Our target is large ribosomal subunit protein uL13.

Target sequence: MKTFSAKPHEVRHEWFVVDATDKVLGRLAAAIAHRLRGKHKPIYTPHVDTGDYIVVINADKLRVTGNKAEDKKYYRHSGYPGGIYETTFKKMHERFPTRPLEKAVKGMLPKGPLGYAMIKKLKIYAGDTHPHAAQQPQPLEINA

Starting minibinder: GRLDELDARFPRLLMRLEDMGYDNIYISEEDLSPEVRRIWYQMMEVFFQLGEAMGDEMGEDERRRRARVQQ

Computed backbone of the complex, before any changes:
Amino acid sequence: MKTFSAKPHEVRHEWFVVDATDKVLGRLAAAIAHRLRGKHKPIYTPHVDTGDYIVVINADKLRVTGNKAEDKKYYRHSGYPGGIYETTFKKMHERFPTRPLEKAVKGMLPKGPLGYAMIKKLKIYAGDTHPHAAQQPQPLEINA
Amino acid sequence: GRLDELDARFPRLLMRLEDMGYDNIYISEEDLSPEVRRIWYQMMEVFFQLGEAMGDEMGEDERRRRARVQQ
């Protein structure tokens, strides 16, 4: 295809794999959202329909907070008006290992159809395997 | 430091969004309730501040990506 008569600026789909082991939730989510948003692409064409696909593995080994002691104190001493009982992200992570990261990234994406298109490029997995070998995702180191 | 403050602030904001039932990315910004919108703006502030704090790593990835696109 590319040797045919493709336009010079046609962008190929790229796939990356990121290991979430010991990454802090907010930091990792921000880095992923940045790549999904692609807002630093200086050359936009009306026909570019590609962005980066991000595969995350080991989401079960993600650090939900940067400080375990502060996390426990924060949730127990919440000063929310109304005395709300709190469901911690730690409990969510134990039951649904992929949910904390998914929700964190969603919170950092644009609202509406654009954000929907971005979140569809994110694939999160709890163990060290994923079903996207055919796409040959390239390792991406994120210092989070 | 600054990064420690952001690490602590982010889970609190995300928890508030979760408690308010904010899970629908399809809702346009102007259709958010005033309370949800205010919290979401704080979340976006944290997102940008995290980007500044991690700027070297994110900036380096962006330069590599631009180089590949320019090919």

Every structure and outcome we discuss is a computed prediction rather than a measurement.

## Design 1: M15H and M44L

We begin with two binder methionines. M15, in helix 1, touches the target's T88 and F89, while M44, in helix 2, touches its M108. Evaluated together, M15H and M44L hurt predicted binding. The variant has no reliably modelled pose. Flexible, nonpolar methionine may suit these spots, but we cannot separate the two replacements.

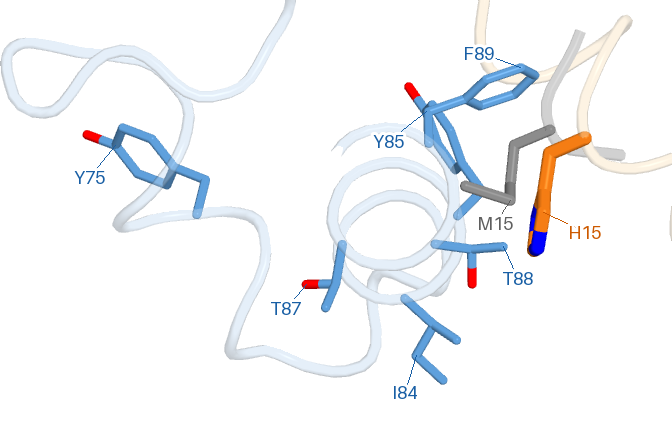
M15H is shown near target Y85, T88 and F89, with the old side chain gray, the new one orange and the target's residues blue. In every panel, a dashed line is a polar contact in that particular model; a bond that most other predictions lack is treated as absent in the text.

## Design 2: G59T

G59 sits in a binder loop and makes no consistent contact with the target. With G59T, predicted binding holds steady. The variant's placement is uncertain, so contacts tell us little, and we keep the starting design.

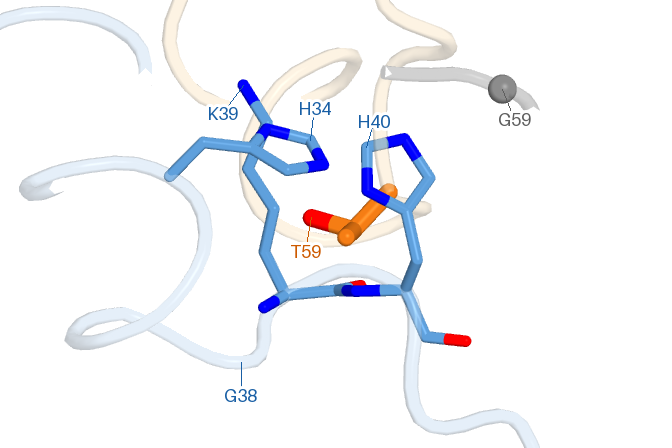
G59T is overlaid on the earlier pose, near target H34, G38, K39 and H40.

## Design 3: W40Q and E62N

The binder's W40, in helix 2, hydrogen-bonds to the backbone of target G107 and rests against K111. Its E62, in helix 3, has no regular partner. For the W40Q and E62N variant, the prediction is a loss relative to the running best. No dependable pose emerges. Losing the tryptophan ring is a plausible cause, though E62N may contribute.

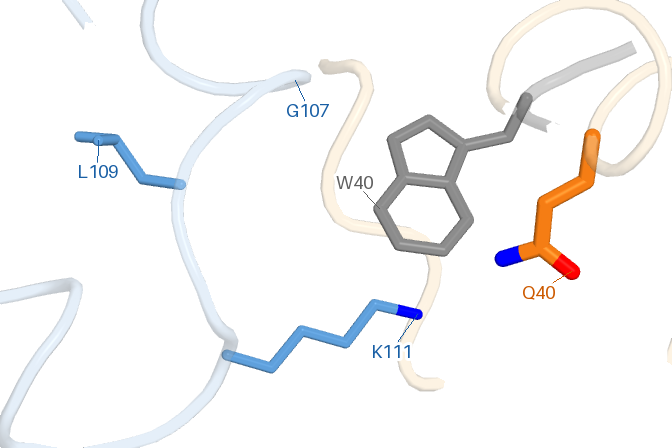
W40Q appears with target G107, L109 and K111.

## Design 4: D23E

D23, in a binder loop, forms salt bridges with the target's K103 and K106. Relative to the running best, D23E is expected to bind worse. We have no trustworthy pose, but the charge is unchanged, so the extra methylene may put the carboxylate out of position.

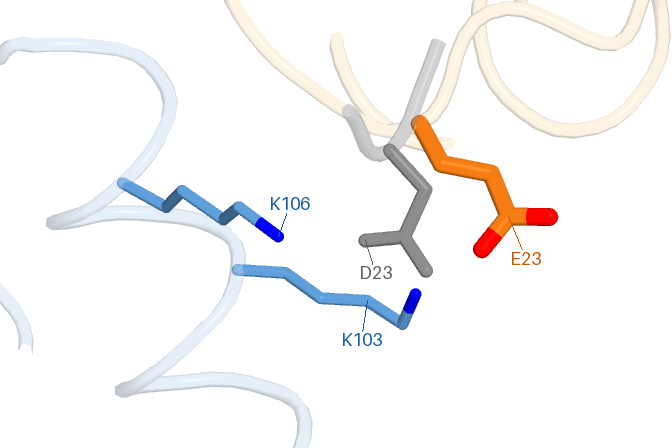
D23E is drawn beside target K103 and K106.

## Design 5: G51L

Now take G51, in the binder's helix 2, which has no consistent target contact. We evaluate G51L, and it helps predicted binding, becoming the running best. The leucine lies against target A30 and H34, and elsewhere binder I25 picks up target I119. The new side chain probably fills empty space, and leucine also favors a helix more than glycine does.

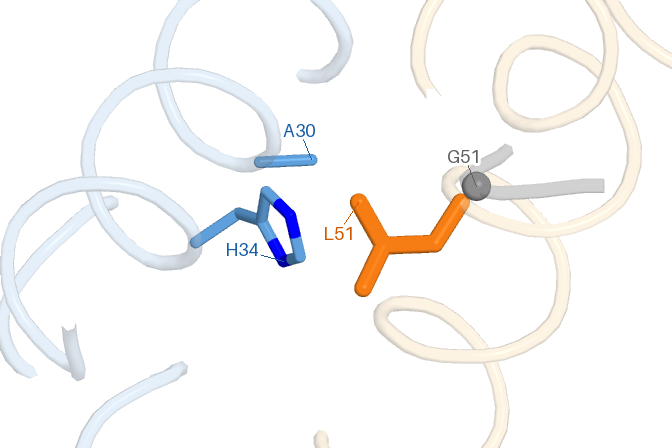
G51L is shown with target A30 and H34.

## Design 6: E18D and M43E

In the running best, E18 of helix 1 lies along target K103 and forms a salt bridge with it, while M43 of helix 2 touches target G107. With E18D and M43E, predicted binding weakens sharply. The complex cannot be modelled with confidence. One replacement shortens an acid and the other puts charge into a nonpolar contact, and this pair alone cannot tell us which matters.

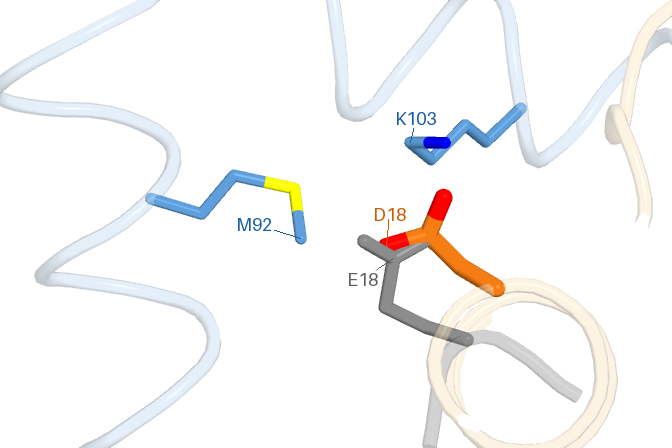
E18D is superimposed on the earlier pose, beside target M92 and K103.

## Design 7: L51F

We return to the binder's L51, which touches target A30 and H34. Examining the L51F variant, we find a large predicted loss relative to the running best. There is no convincing pose. Since leucine beats both glycine and phenylalanine, the site seems to reward filling but to lack room for a rigid ring.

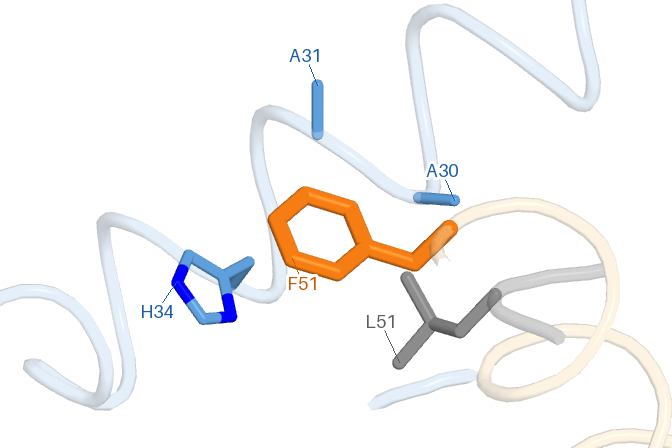
L51F appears near target A30, A31 and H34.

## Design 8: E18D

Here the only replacement is E18D, at the helix 1 residue that pairs with target K103. Relative to the running best, it is expected to bind about the same, and we keep E18. Aspartate preserves both the contact and the salt bridge, although binder M15 loses touch with target T88. Either acid seems to serve, which points to M43E, alone or in combination, as the trouble in design 6.

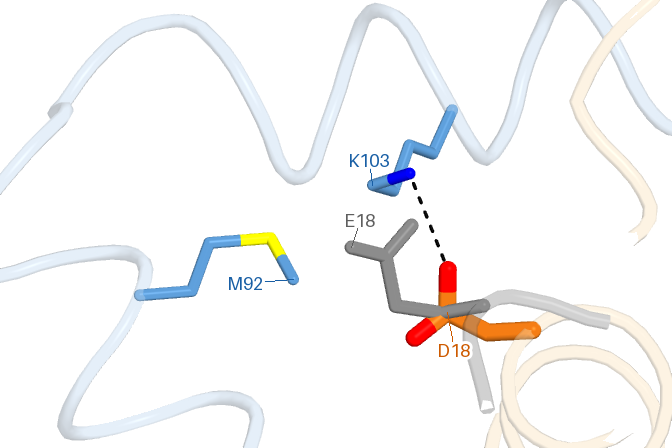
E18D is drawn with target M92 and K103.

## Design 9: L3E and M44Y

The binder's L3, in helix 1, leans on target R27, and its M44 meets target M108. Evaluated as a pair, L3E and M44Y hurt predicted binding badly. No reliable pose results. A bulky, polar-tipped tyrosine might fit poorly against M108, but both M44 replacements have come with a second change, so the cause stays open.

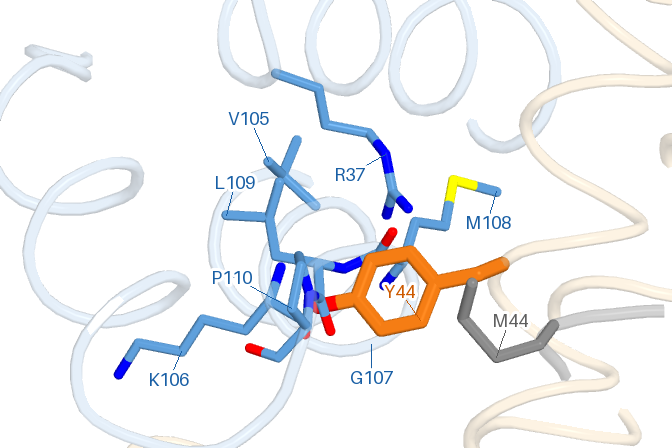
M44Y is overlaid on the earlier pose, near target R37, G107, M108 and P110.

## Design 10: M43K

M43, in the binder's helix 2, lies over target G107. With M43K, predicted binding weakens greatly. The variant's placement is unresolved. Both charges have now accompanied large losses here, which suggests that the backbone around this glycine prefers a nonpolar neighbor.

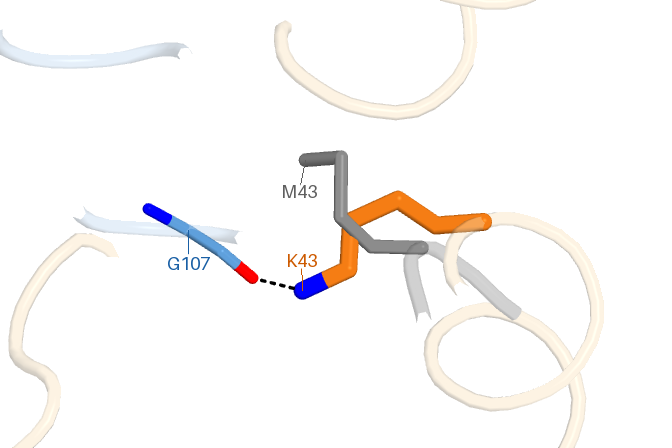
M43K is shown beside target G107.

## Design 11: M54W

Further along helix 2, the binder's M54 touches target R27. For the M54W variant, the computed result is a large loss relative to the running best. Without a dependable pose, we can only infer that tryptophan is too bulky where methionine can bend around the arginine.

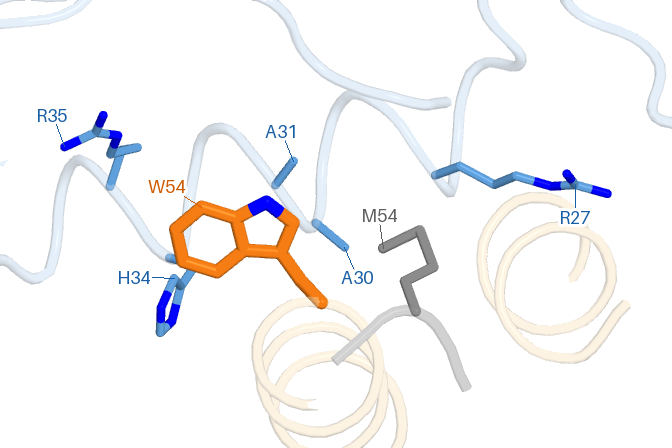
M54W is superimposed on the earlier pose, near target R27, A30, A31 and H34.

## Design 12: L14V

L14, in the binder's helix 1, nestles among the target's F89, K103 and A104. Relative to the running best, L14V is expected to bind far worse. Its new contacts cannot be assigned with confidence. Valine is shorter and less comfortable in a helix, so it may leave a gap, unsettle the helix, or both.

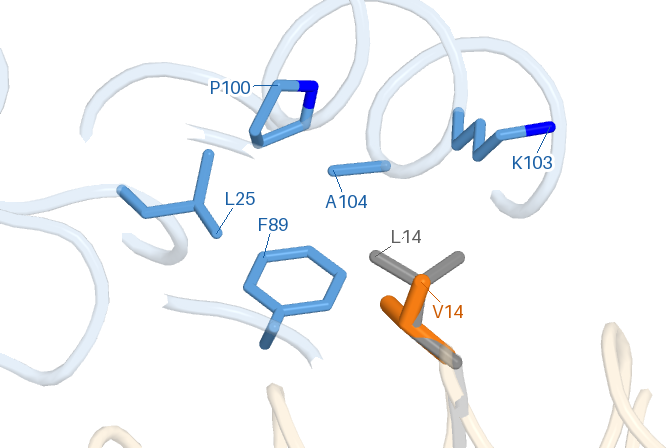
L14V appears among target L25, F89, K103 and A104.

## Design 13: W40D

Recall that binder W40 donates a hydrogen bond to the backbone of target G107 and rests on K111. We evaluate W40D alone, and it severely hurts predicted binding. No firm pose emerges. Aspartate cannot donate that bond and, like glutamine earlier, lacks the broad ring, so tryptophan's shape and donor may both count.

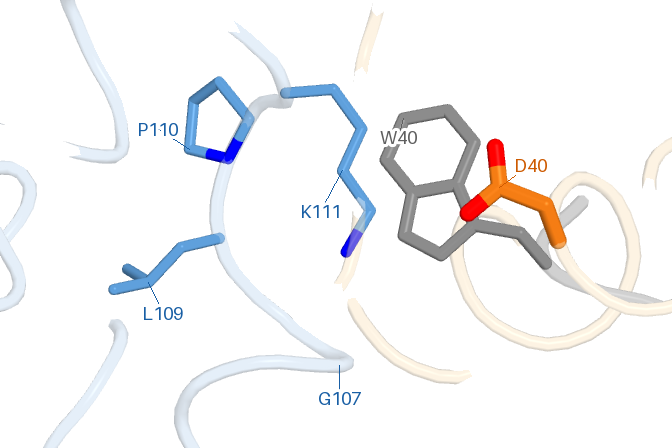
W40D is overlaid on the earlier pose, with target G107, L109, P110 and K111.

## Design 14: F47L

F47, in the binder's helix 2, reaches the target's A30, A33, R37 and M108. With F47L, predicted binding weakens dramatically. The bound arrangement is uncertain. Leucine is still hydrophobic, so the likely problem is that it cannot span this patch as the ring does.

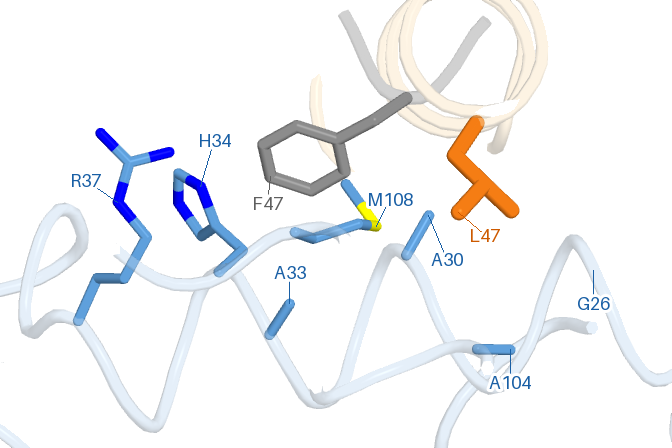
F47L is drawn among target A30, A33, R37 and M108.

## Design 15: D56I

D56 sits in the binder loop after helix 2, with no regular target partner. Examining the D56I variant, we find a large predicted gain over the running best, and we carry it forward with G51L. Isoleucine settles against target A31 and H34, probably extending the nonpolar patch around binder L51. Binder D61 also gains a salt bridge to target R37, and binder E62 a hydrogen bond to target H34, while binder F47 loses its R37 contact.

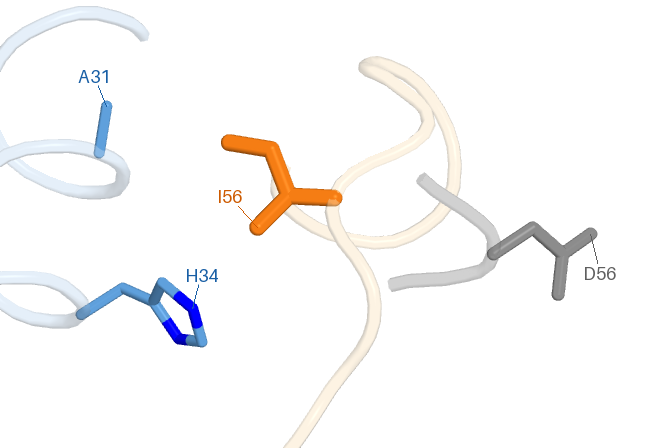
D56I is shown with target A31 and H34, the old binder overlaid on the new pose.

## Design 16: E29T

E29, in a binder loop, only grazes target K111. Relative to the running best, E29T is expected to bind worse. Threonine grazes K111 too, so the contacts do not explain the loss. Removing a negative charge near a lysine might play a part.

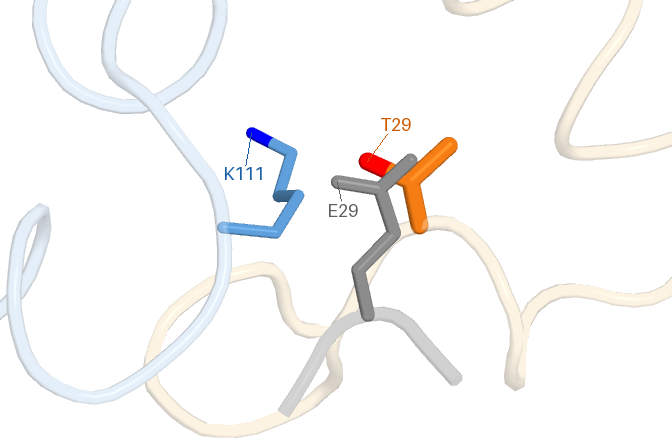
E29T appears beside target K111.

## Design 17: P11L and D19E

In the binder's helix 1, P11 touches target F89, and D19 just brushes target Y85. Evaluated together, P11L and D19E help predicted binding, and both join the running best. L11 contacts Y85 as well as F89, while E19 has no consistent partner. Target R27 gains a salt bridge from binder D4 and a hydrogen bond to its backbone from binder D7, and binder E62 forms a salt bridge with target R37. Leucine may cover more aromatic surface and steady the helix, but neither replacement is tested alone.

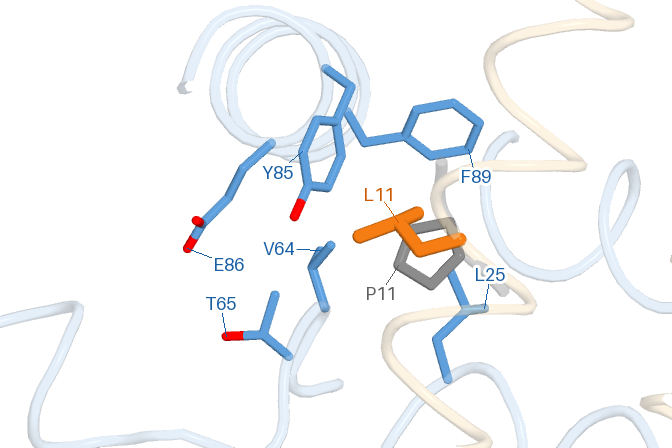
P11L is drawn near target L25, V64, Y85 and F89.

## What the predictions favor

Design 17 is the overall best. It carries P11L, D19E, G51L and D56I, has a confidently modelled interface, and is predicted to bind far better than the start.

Final sequence: GRLDELDARFLRLLMRLEEMGYDNIYISEEDLSPEVRRIWYQMMEVFFQLLEAMGIEMGEDERRRRARVQQ

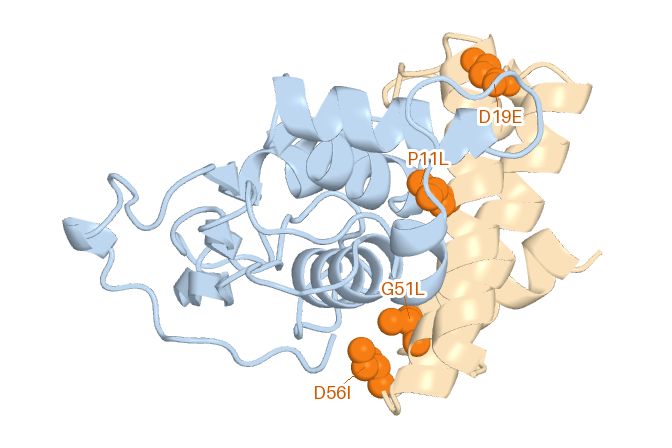
The whole final complex shows the target in pale blue and the binder in pale orange, with side chains that differ from the start as orange spheres.

So what does this target want? The predictions favor closely fitted nonpolar side chains. On the binder's helix 1, that means leucine at 14, and possibly at 11, against target F89. On helix 2, it means tryptophan at 40 and methionine at 43 by target G107, and phenylalanine at 47 across target A30, A33 and M108. Leucine at 51 and isoleucine at 56 extend that surface over target A30, A31 and H34.

Around this core, the models favor acids facing the target's basic residues: binder D4 and D7 at R27, E18 and D23 at K103, and D61 and E62 at R37. Position 18 accepts either acid, whereas 23 prefers aspartate, and 29 fares better as glutamate than as threonine.

The predictions argue against smaller side chains at binder positions 14, 40 and 47, charge at 43, and aromatic bulk at 51 and 54.